Exploring a minibinder's interface with a Bet v I family protein

The starting design was a 65-residue minibinder of three helices, set against a Bet v I/Major latex protein domain-containing protein from flowering plants (Mesangiospermae). All structures and binding outcomes here were computed, and none was measured.

Target sequence: MALETAAGEEAGRPASLGTEKQGGGQCSSTVVMRIKAPVHLVWSIVRRFDEPHIFQPFVRGCKIHGSVAVGCVREVDFKSSFPAKSNVEKLEILDDKEHIISIRIIGGDLRLKNYSSILTANPEVIDGQPATLVTKSFVVDVPQGNTADETRHFVEFLMQCNLRSLALVSERLLAQRDLNEPPAQ

Starting binder: NKEAMEMVKNLVKESEEWDPDERLQFLEQLLEGAEITKKRASGGLREVWRDIVKFLKGEIKKAKQ

Backbone model:
């Protein structure tokens, strides 16, 4: 990599040399989704480490040993059309007070090495009604044979799909609760 | 990225056996994700995601017929 492009056209950035990733081919990004459902409802779905299939559309199911707790591992099975069969993921943070969940991929055949993510859910108001801002950030190694931009956009696409599905599940559940009074039979 | 288009095509094909309303919702979810990704991409990658968006729009139109 020729650092001369930074020195040749732009003034040198010595401080940036000390703060940039060296030797690592990683990429990162952040995806946001506003969901028209109260934060506790959204969180009640996304916190279920042992049931990712409730909202993740590419997941068939998973196996977990024991109860959900920080440090536990899930073996996620993907639907057959997905370009990987399985993932092994470790729960690193589950903070029910601040609505923070963090997960690391530690195995499986999805080509996302050293993937780590953090998701937060924060209350908002949309059109006078309780809502949730979901923010998910990730970092991951860029696989051999791919560019950082290719990898980043692929992961962003998967996250957008997952978060949109979370929104639809949450909003459907909220609508069901609003209609769940003695109905006309 | 040709891997992304291939994945999308395979997902669309697998969904053909699903309930029609569930399928349409799924395709619209894929389209929204692809539209956002296209807007974030540049250069040749935007063209890849534009092609994915075009493919999904075509499949959604067929599903509504």
């Amino acid at each position: 990599m020729a650092l001369e492009t930074a020195a040749g056209e732009e003034a040198g950035r010595p401080a940036s040399l000390g703060t940039e990733k060296q030797g690592g081919g990683q990429c990162s990004s952040t995806v946001v989704m506003r969901i028209k459902a109260p934060v506790h409802l959204v969180w009640s779905i996304v916190r279920r480490f042992d049931e990712p299939h409730i909202f993740q559309p590419f997941v068939r199911g998973c196996k977990i040993h024991g109860s959900v707790a920080v440090g536990c591992v899930r073996e996620v099975d993907f639907k057959s059309s997905f370009p990987a069969k399985s993932n092994v993921e470790k729960l690193e943070i589950l903070d029910d007070k601040e609505h923070i969940i963090s997960i690391r991929i530690i195995g499986g055949d999805l080509r996302l090495k050293n993937y780590s993510s953090i998701l937060t859910a924060n209350p908002e108001v949309i059109d006078g009604q309780p809502a949730t801002l979901v923010t998910k950030s990730f970092v991951v190694d860029v696989p051999q044979g791919n560019t950082a931009d290719e990898t980043r956009h692929f992961v962003e696409f998967l996250m957008q799909c997952n978060l949109r599905s979370l929104a639809l599940v949450s909003e459907r559940l909220l609508a069901q609760r609003d209609l769940n009074e003695p109905p006309a039979q | 990225n040709k891997e992304a288009m291939e994945m999308v095509k395979n997902l669309v094909k697998e969904s053909e056996e699903w309930d029609p309303d569930e399928r349409l919702q799924f395709l619209e979810q894929l389209l929204e994700g692809a539209e956002i990704t296209k807007k974030r991409a540049s250069g040749g990658l935007r063209e890849v995601w534009r092609d994915i968006v075009k493919f999904l729009k075509g499949e959604i139109k067929k599903a509504k017929q």

The binder's first helix lay against the target's Phe154, Phe157 and the loop around Ser81. Its second ran along a target helix from His153 to Arg172, and its third met that helix near His153. Every substitution below was made in the binder.

The first trial was E14L. In the binder's first helix, Glu14 hydrogen-bonded to the target's Ser81, including its backbone. The predicted outcome for binding was a steep decline. The binder adopted a different pose, with Leu14 against the target's Leu168. A greasy side chain here may have encouraged another way of docking, so the lost hydrogen bonds need not be the cause.

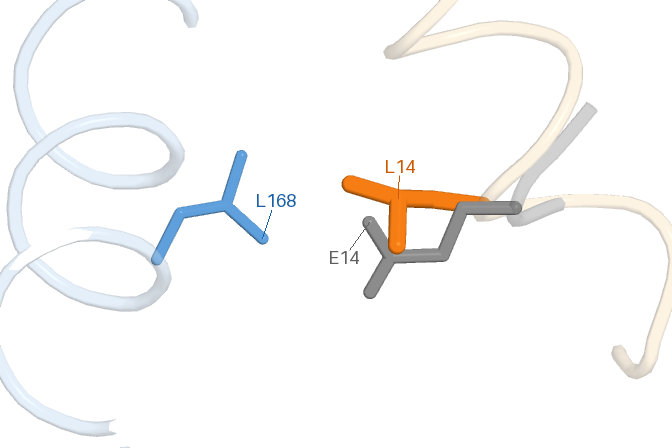
E14L near the target's Leu168, with the old binder laid onto the new pose, the old side chain in gray, the new one in orange and target residues in blue. The close-ups each come from a single predicted structure, whose polar contacts are dashed; the discussion ignores those that don't recur across predictions.

Next came L11T, at a leucine that rested on the target's Phe58 and Ser81. The computation suggested that it disfavored complex formation. Thr11 still reached Phe58 and hydrogen-bonded to Ser81, while the binder's Ala4 met the target's Phe154. A small polar side chain was probably a poorer partner for the Phe58 ring.

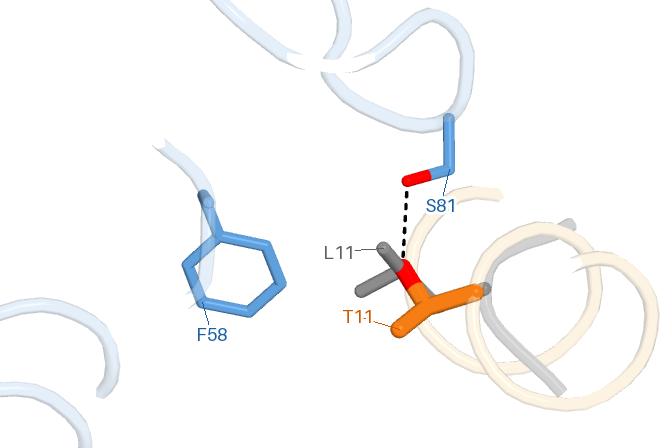
L11T with the target's Phe58 and Ser81.

E32D shortened a glutamate in the second helix that lay against the target's Arg164 and formed a salt bridge with it. Upon this substitution, the complex was predicted to form more readily, and the variant became the running best. Asp32 kept the bridge. Elsewhere, the binder's Trp18, Gln29 and Ala34 gained contact with the target's Lys79, Ser165 and Phe157, respectively. The benefit may have come from a small resettling of the binder more than from the bridge itself.

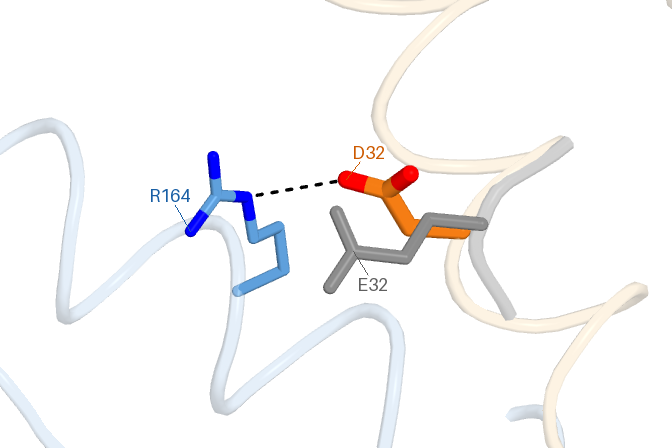
E32D with the target's Arg164.

W18Y changed the loop tryptophan that now leaned on the target's Lys79. Once it was introduced, the modelled interaction weakened. Tyr18 only grazed the lysine, whose long hydrocarbon stem was probably better covered by tryptophan's broader ring system.

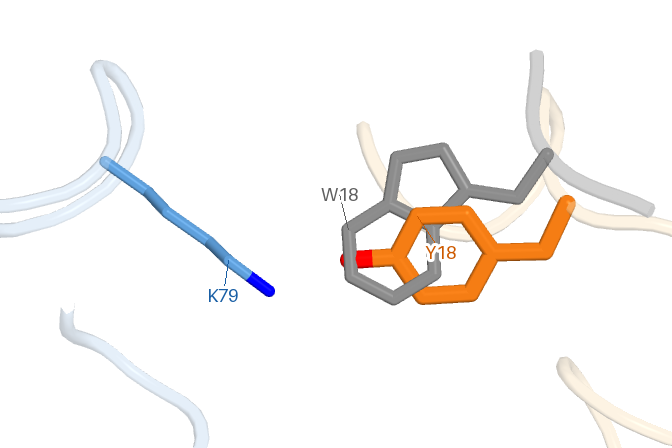
W18Y with the target's Lys79.

F26L removed a ring in the second helix that sat against the target's Pro57 and Phe58. As a result, predicted affinity decreased. Leu26 scarcely reached Pro57 and lost Phe58, and nearby contacts rearranged. Proline and phenylalanine both pair well with aromatic faces, which leucine could not supply.

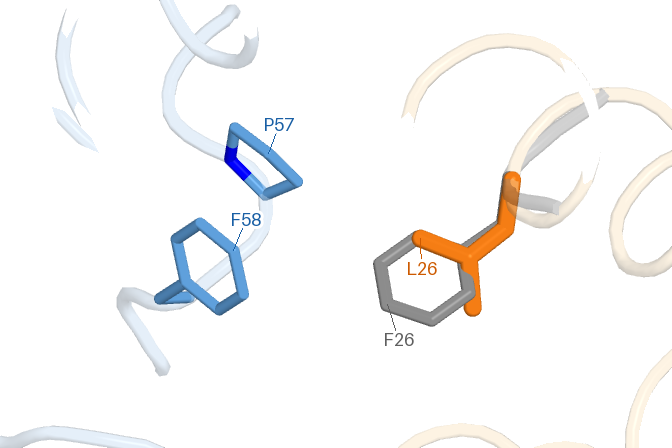
F26L with the target's Pro57 and Phe58.

In the next trial, I36V trimmed an isoleucine that touched the target's Gln160. The computed outcome was an improvement in binding, and the substitution was carried forward. Val36 kept that contact, and the binder's Asp32 gained a hydrogen bond to Gln160, although its Met7 lost the target's Leu158. Removing a methyl group may have let the glutamine settle differently.

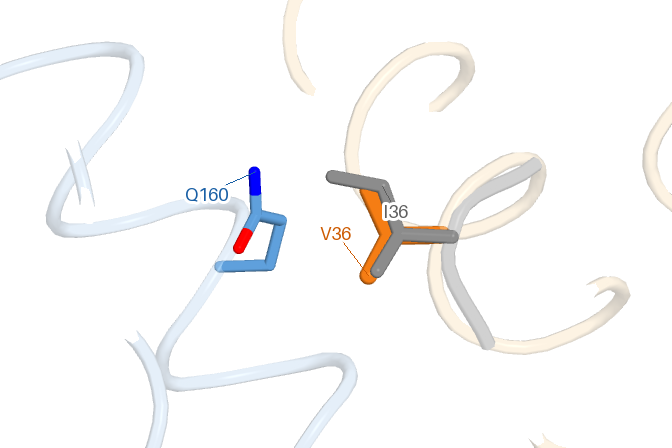
I36V with the target's Gln160.

V36M then put a longer, flexible side chain in place of the valine beside Gln160. In the model, this left complex formation essentially unaffected, and valine stayed. Met36 also touched Gln160, which now hydrogen-bonded to the binder's Thr37 instead of Asp32. The exchange may have evened out, and small size was evidently not required here.

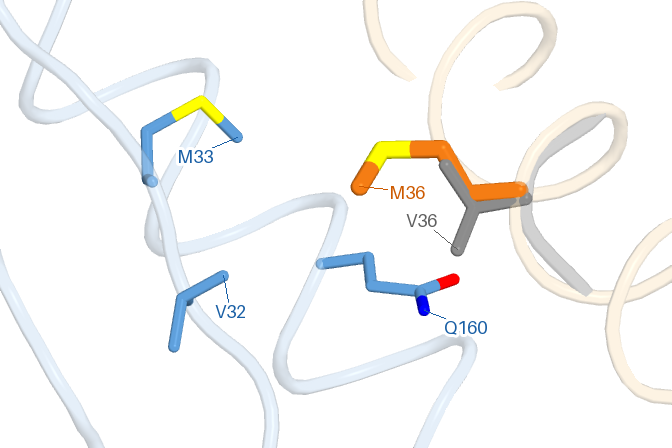
V36M with the target's Val32, Met33 and Gln160.

M7V altered a methionine in the first helix that nestled among the target's Phe82, Pro83, Phe154 and Phe157. With this substitution, the complex was predicted to form far less readily. Val7 reached only Phe82 and Phe154, and the binder's Asn10, Leu11 and Glu14 lost interactions with the target's Ser80 and Ser81. Valine branches close to the backbone, which suits helices poorly and may have disturbed how this one met the loop.

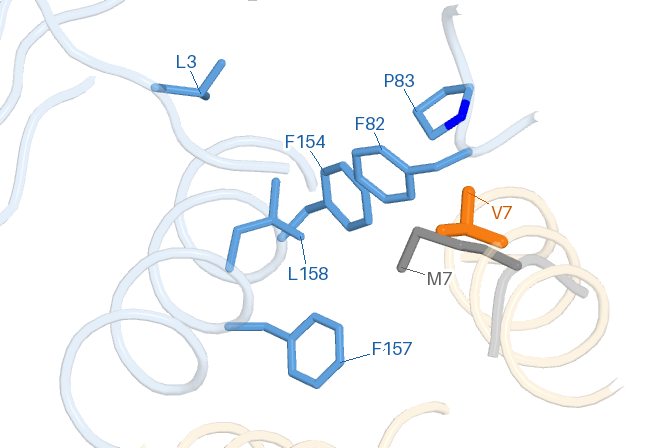
M7V with the target's Leu3, Phe82, Pro83, Phe154, Phe157 and Leu158.

Q29I replaced a glutamine in the second helix that lay against the target's Arg164, Ser165 and Leu168. With isoleucine in place, the modelled interaction strengthened, giving a new running best. Ile29 gave up Arg164, kept Ser165 and Leu168, and reached Cys161. A hydrocarbon side chain probably suited the nonpolar cysteine and leucine better than an amide with no hydrogen bond to the target.

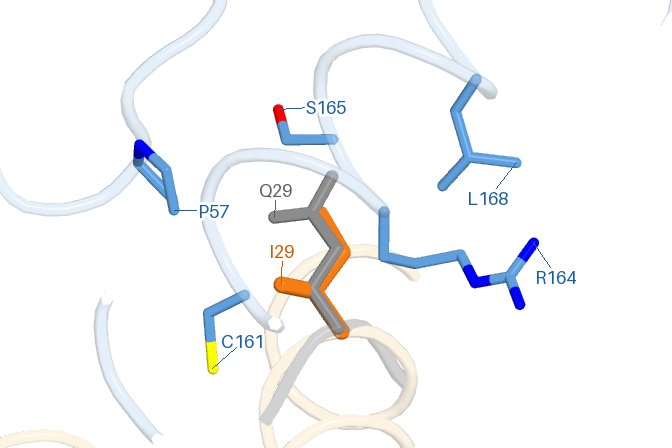
Q29I with the target's Pro57, Cys161, Arg164, Ser165 and Leu168.

F26Y added a hydroxyl to the ring resting on the target's Pro57 and Phe58. Predicted affinity held, and phenylalanine was retained. Tyr26 touched both residues, with some reshuffling along the binder's first helix. Together with F26L, this suggested that the aromatic ring was the useful feature.

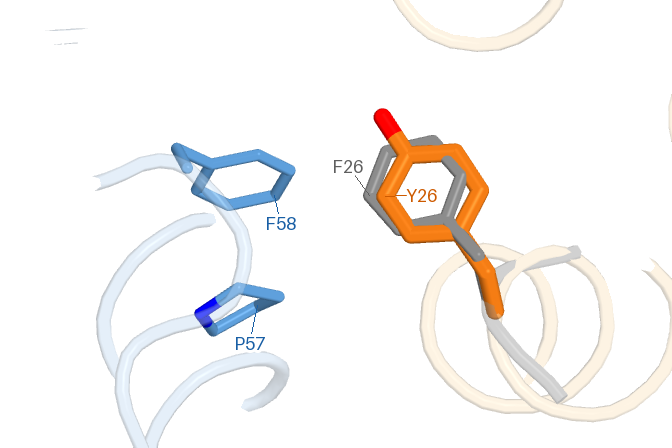
F26Y with the target's Pro57 and Phe58.

N1H changed the binder's first residue, an asparagine touching the target's Glu150. The predicted outcome was no appreciable change in binding, so the running best stood. His1 hydrogen-bonded to Glu150, but such a bond at a probably mobile chain end competes with water and may add little.

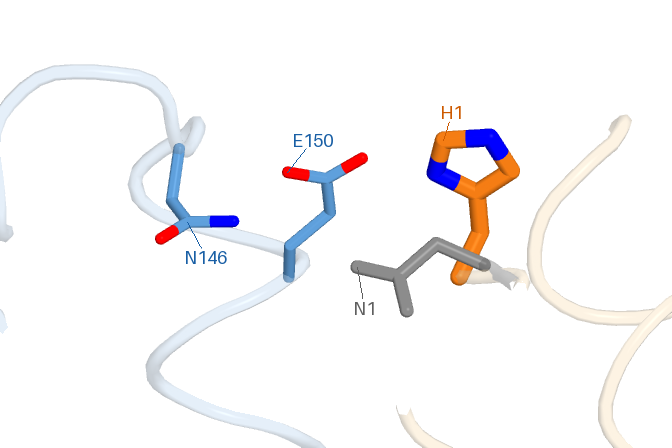
N1H with the target's Asn146 and Glu150.

D32E restored the original glutamate where aspartate bridged to the target's Arg164 and hydrogen-bonded to Gln160. It appeared to leave computed complex formation unaffected, and Asp32 stayed. Glu32 kept the salt bridge but lost the hydrogen bond. Aspartate's earlier advantage may have depended on its surroundings, since positions 29 and 36 had both changed in the meantime.

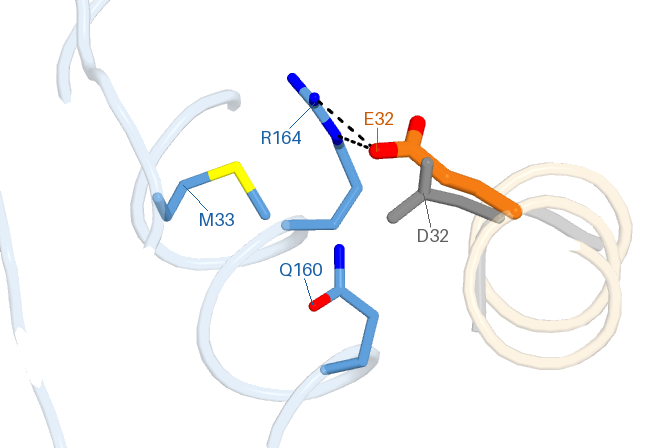
D32E with the target's Met33, Gln160 and Arg164.

L45Y enlarged a leucine in the third helix that lay across the target's Asp149, Glu150 and His153. The complex was predicted to form about as readily, and the substitution was not kept. Tyr45 preserved those contacts and added a hydrogen bond to the target's Thr147. This polar patch seemed to accept either side chain.

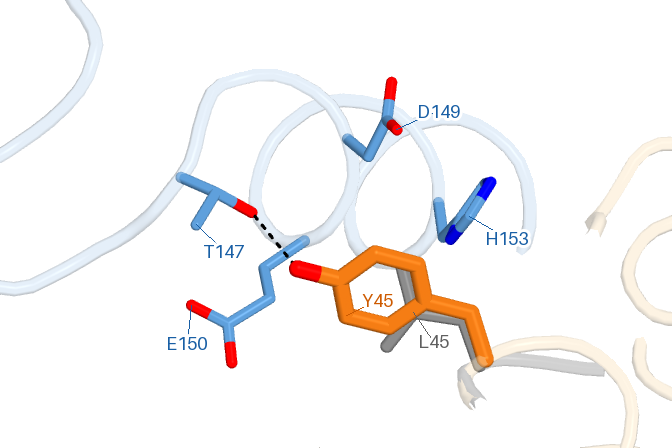
L45Y with the target's Thr147, Asp149, Glu150 and His153.

M7A cut back the methionine among the target's Phe82, Pro83, Phe154 and Phe157. The modelled interaction persisted largely unaltered, and methionine remained. Ala7 touched only Phe154, while the binder's Trp49 also reached that ring and its Glu3 hydrogen-bonded to the target's Asn146. Since alanine gave up more contact than valine did, lost packing alone could not explain the M7V result. Valine's branched shape was the likelier cause.

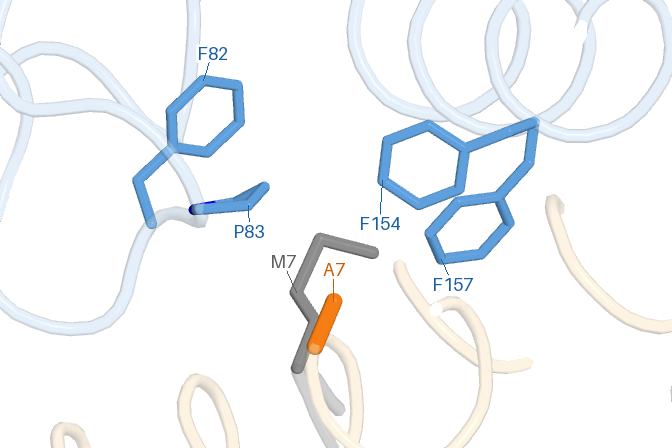
M7A with the target's Phe82, Pro83, Phe154 and Phe157.

E14A removed the glutamate that hydrogen-bonded to the target's Ser81. Expected affinity held, and the running best was unchanged. Ala14 only brushed Ser80 and Ser81, so those hydrogen bonds appeared dispensable. This supported the idea that E14L had suffered from what leucine introduced.

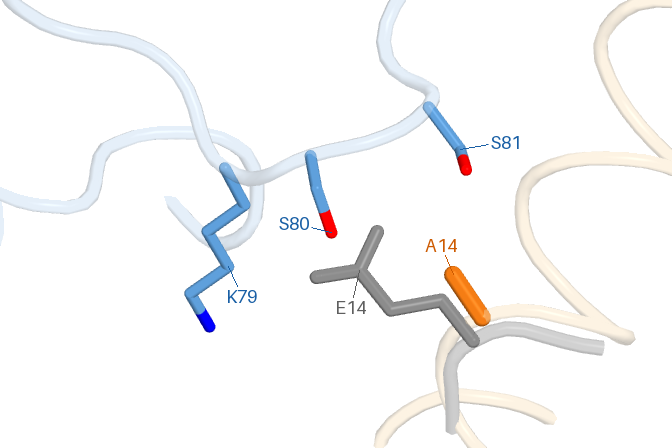
E14A with the target's Lys79, Ser80 and Ser81.

The best design overall carried Q29I/E32D/I36V, all in the second helix. It was predicted to bind far better than the starting design, and its interface was modelled with confidence.

Final binder: NKEAMEMVKNLVKESEEWDPDERLQFLEILLDGAEVTKKRASGGLREVWRDIVKFLKGEIKKAKQ

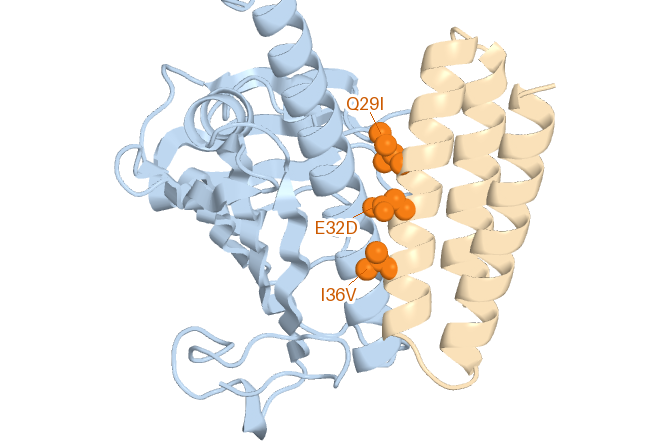
The whole final complex, with the target in pale blue, the binder in pale orange and the side chains that differ from the start as orange spheres.

For this target, the predictions favored nonpolar coverage by leucine at binder position 11 against the target's Phe58, tryptophan at 18 against Lys79, an aromatic ring at 26 against Pro57 and Phe58, and isoleucine at 29 against Cys161 and Leu168. Beside these, they favored valine or methionine at 36 next to Gln160. Either acid at 32 could bridge to Arg164 in the final design. The binder's Arg40 bridged to the target's Glu156, and its Trp49 covered His153 and Phe157, but neither was varied.

Binder positions 1 and 45 tolerated the alternatives tried, and added hydrogen bonds there brought no predicted gain. Position 7 accepted methionine or alanine, and position 14 glutamate or alanine. The predictions argued against threonine at 11, tyrosine at 18 and leucine at 26, and most strongly against valine at 7 and leucine at 14.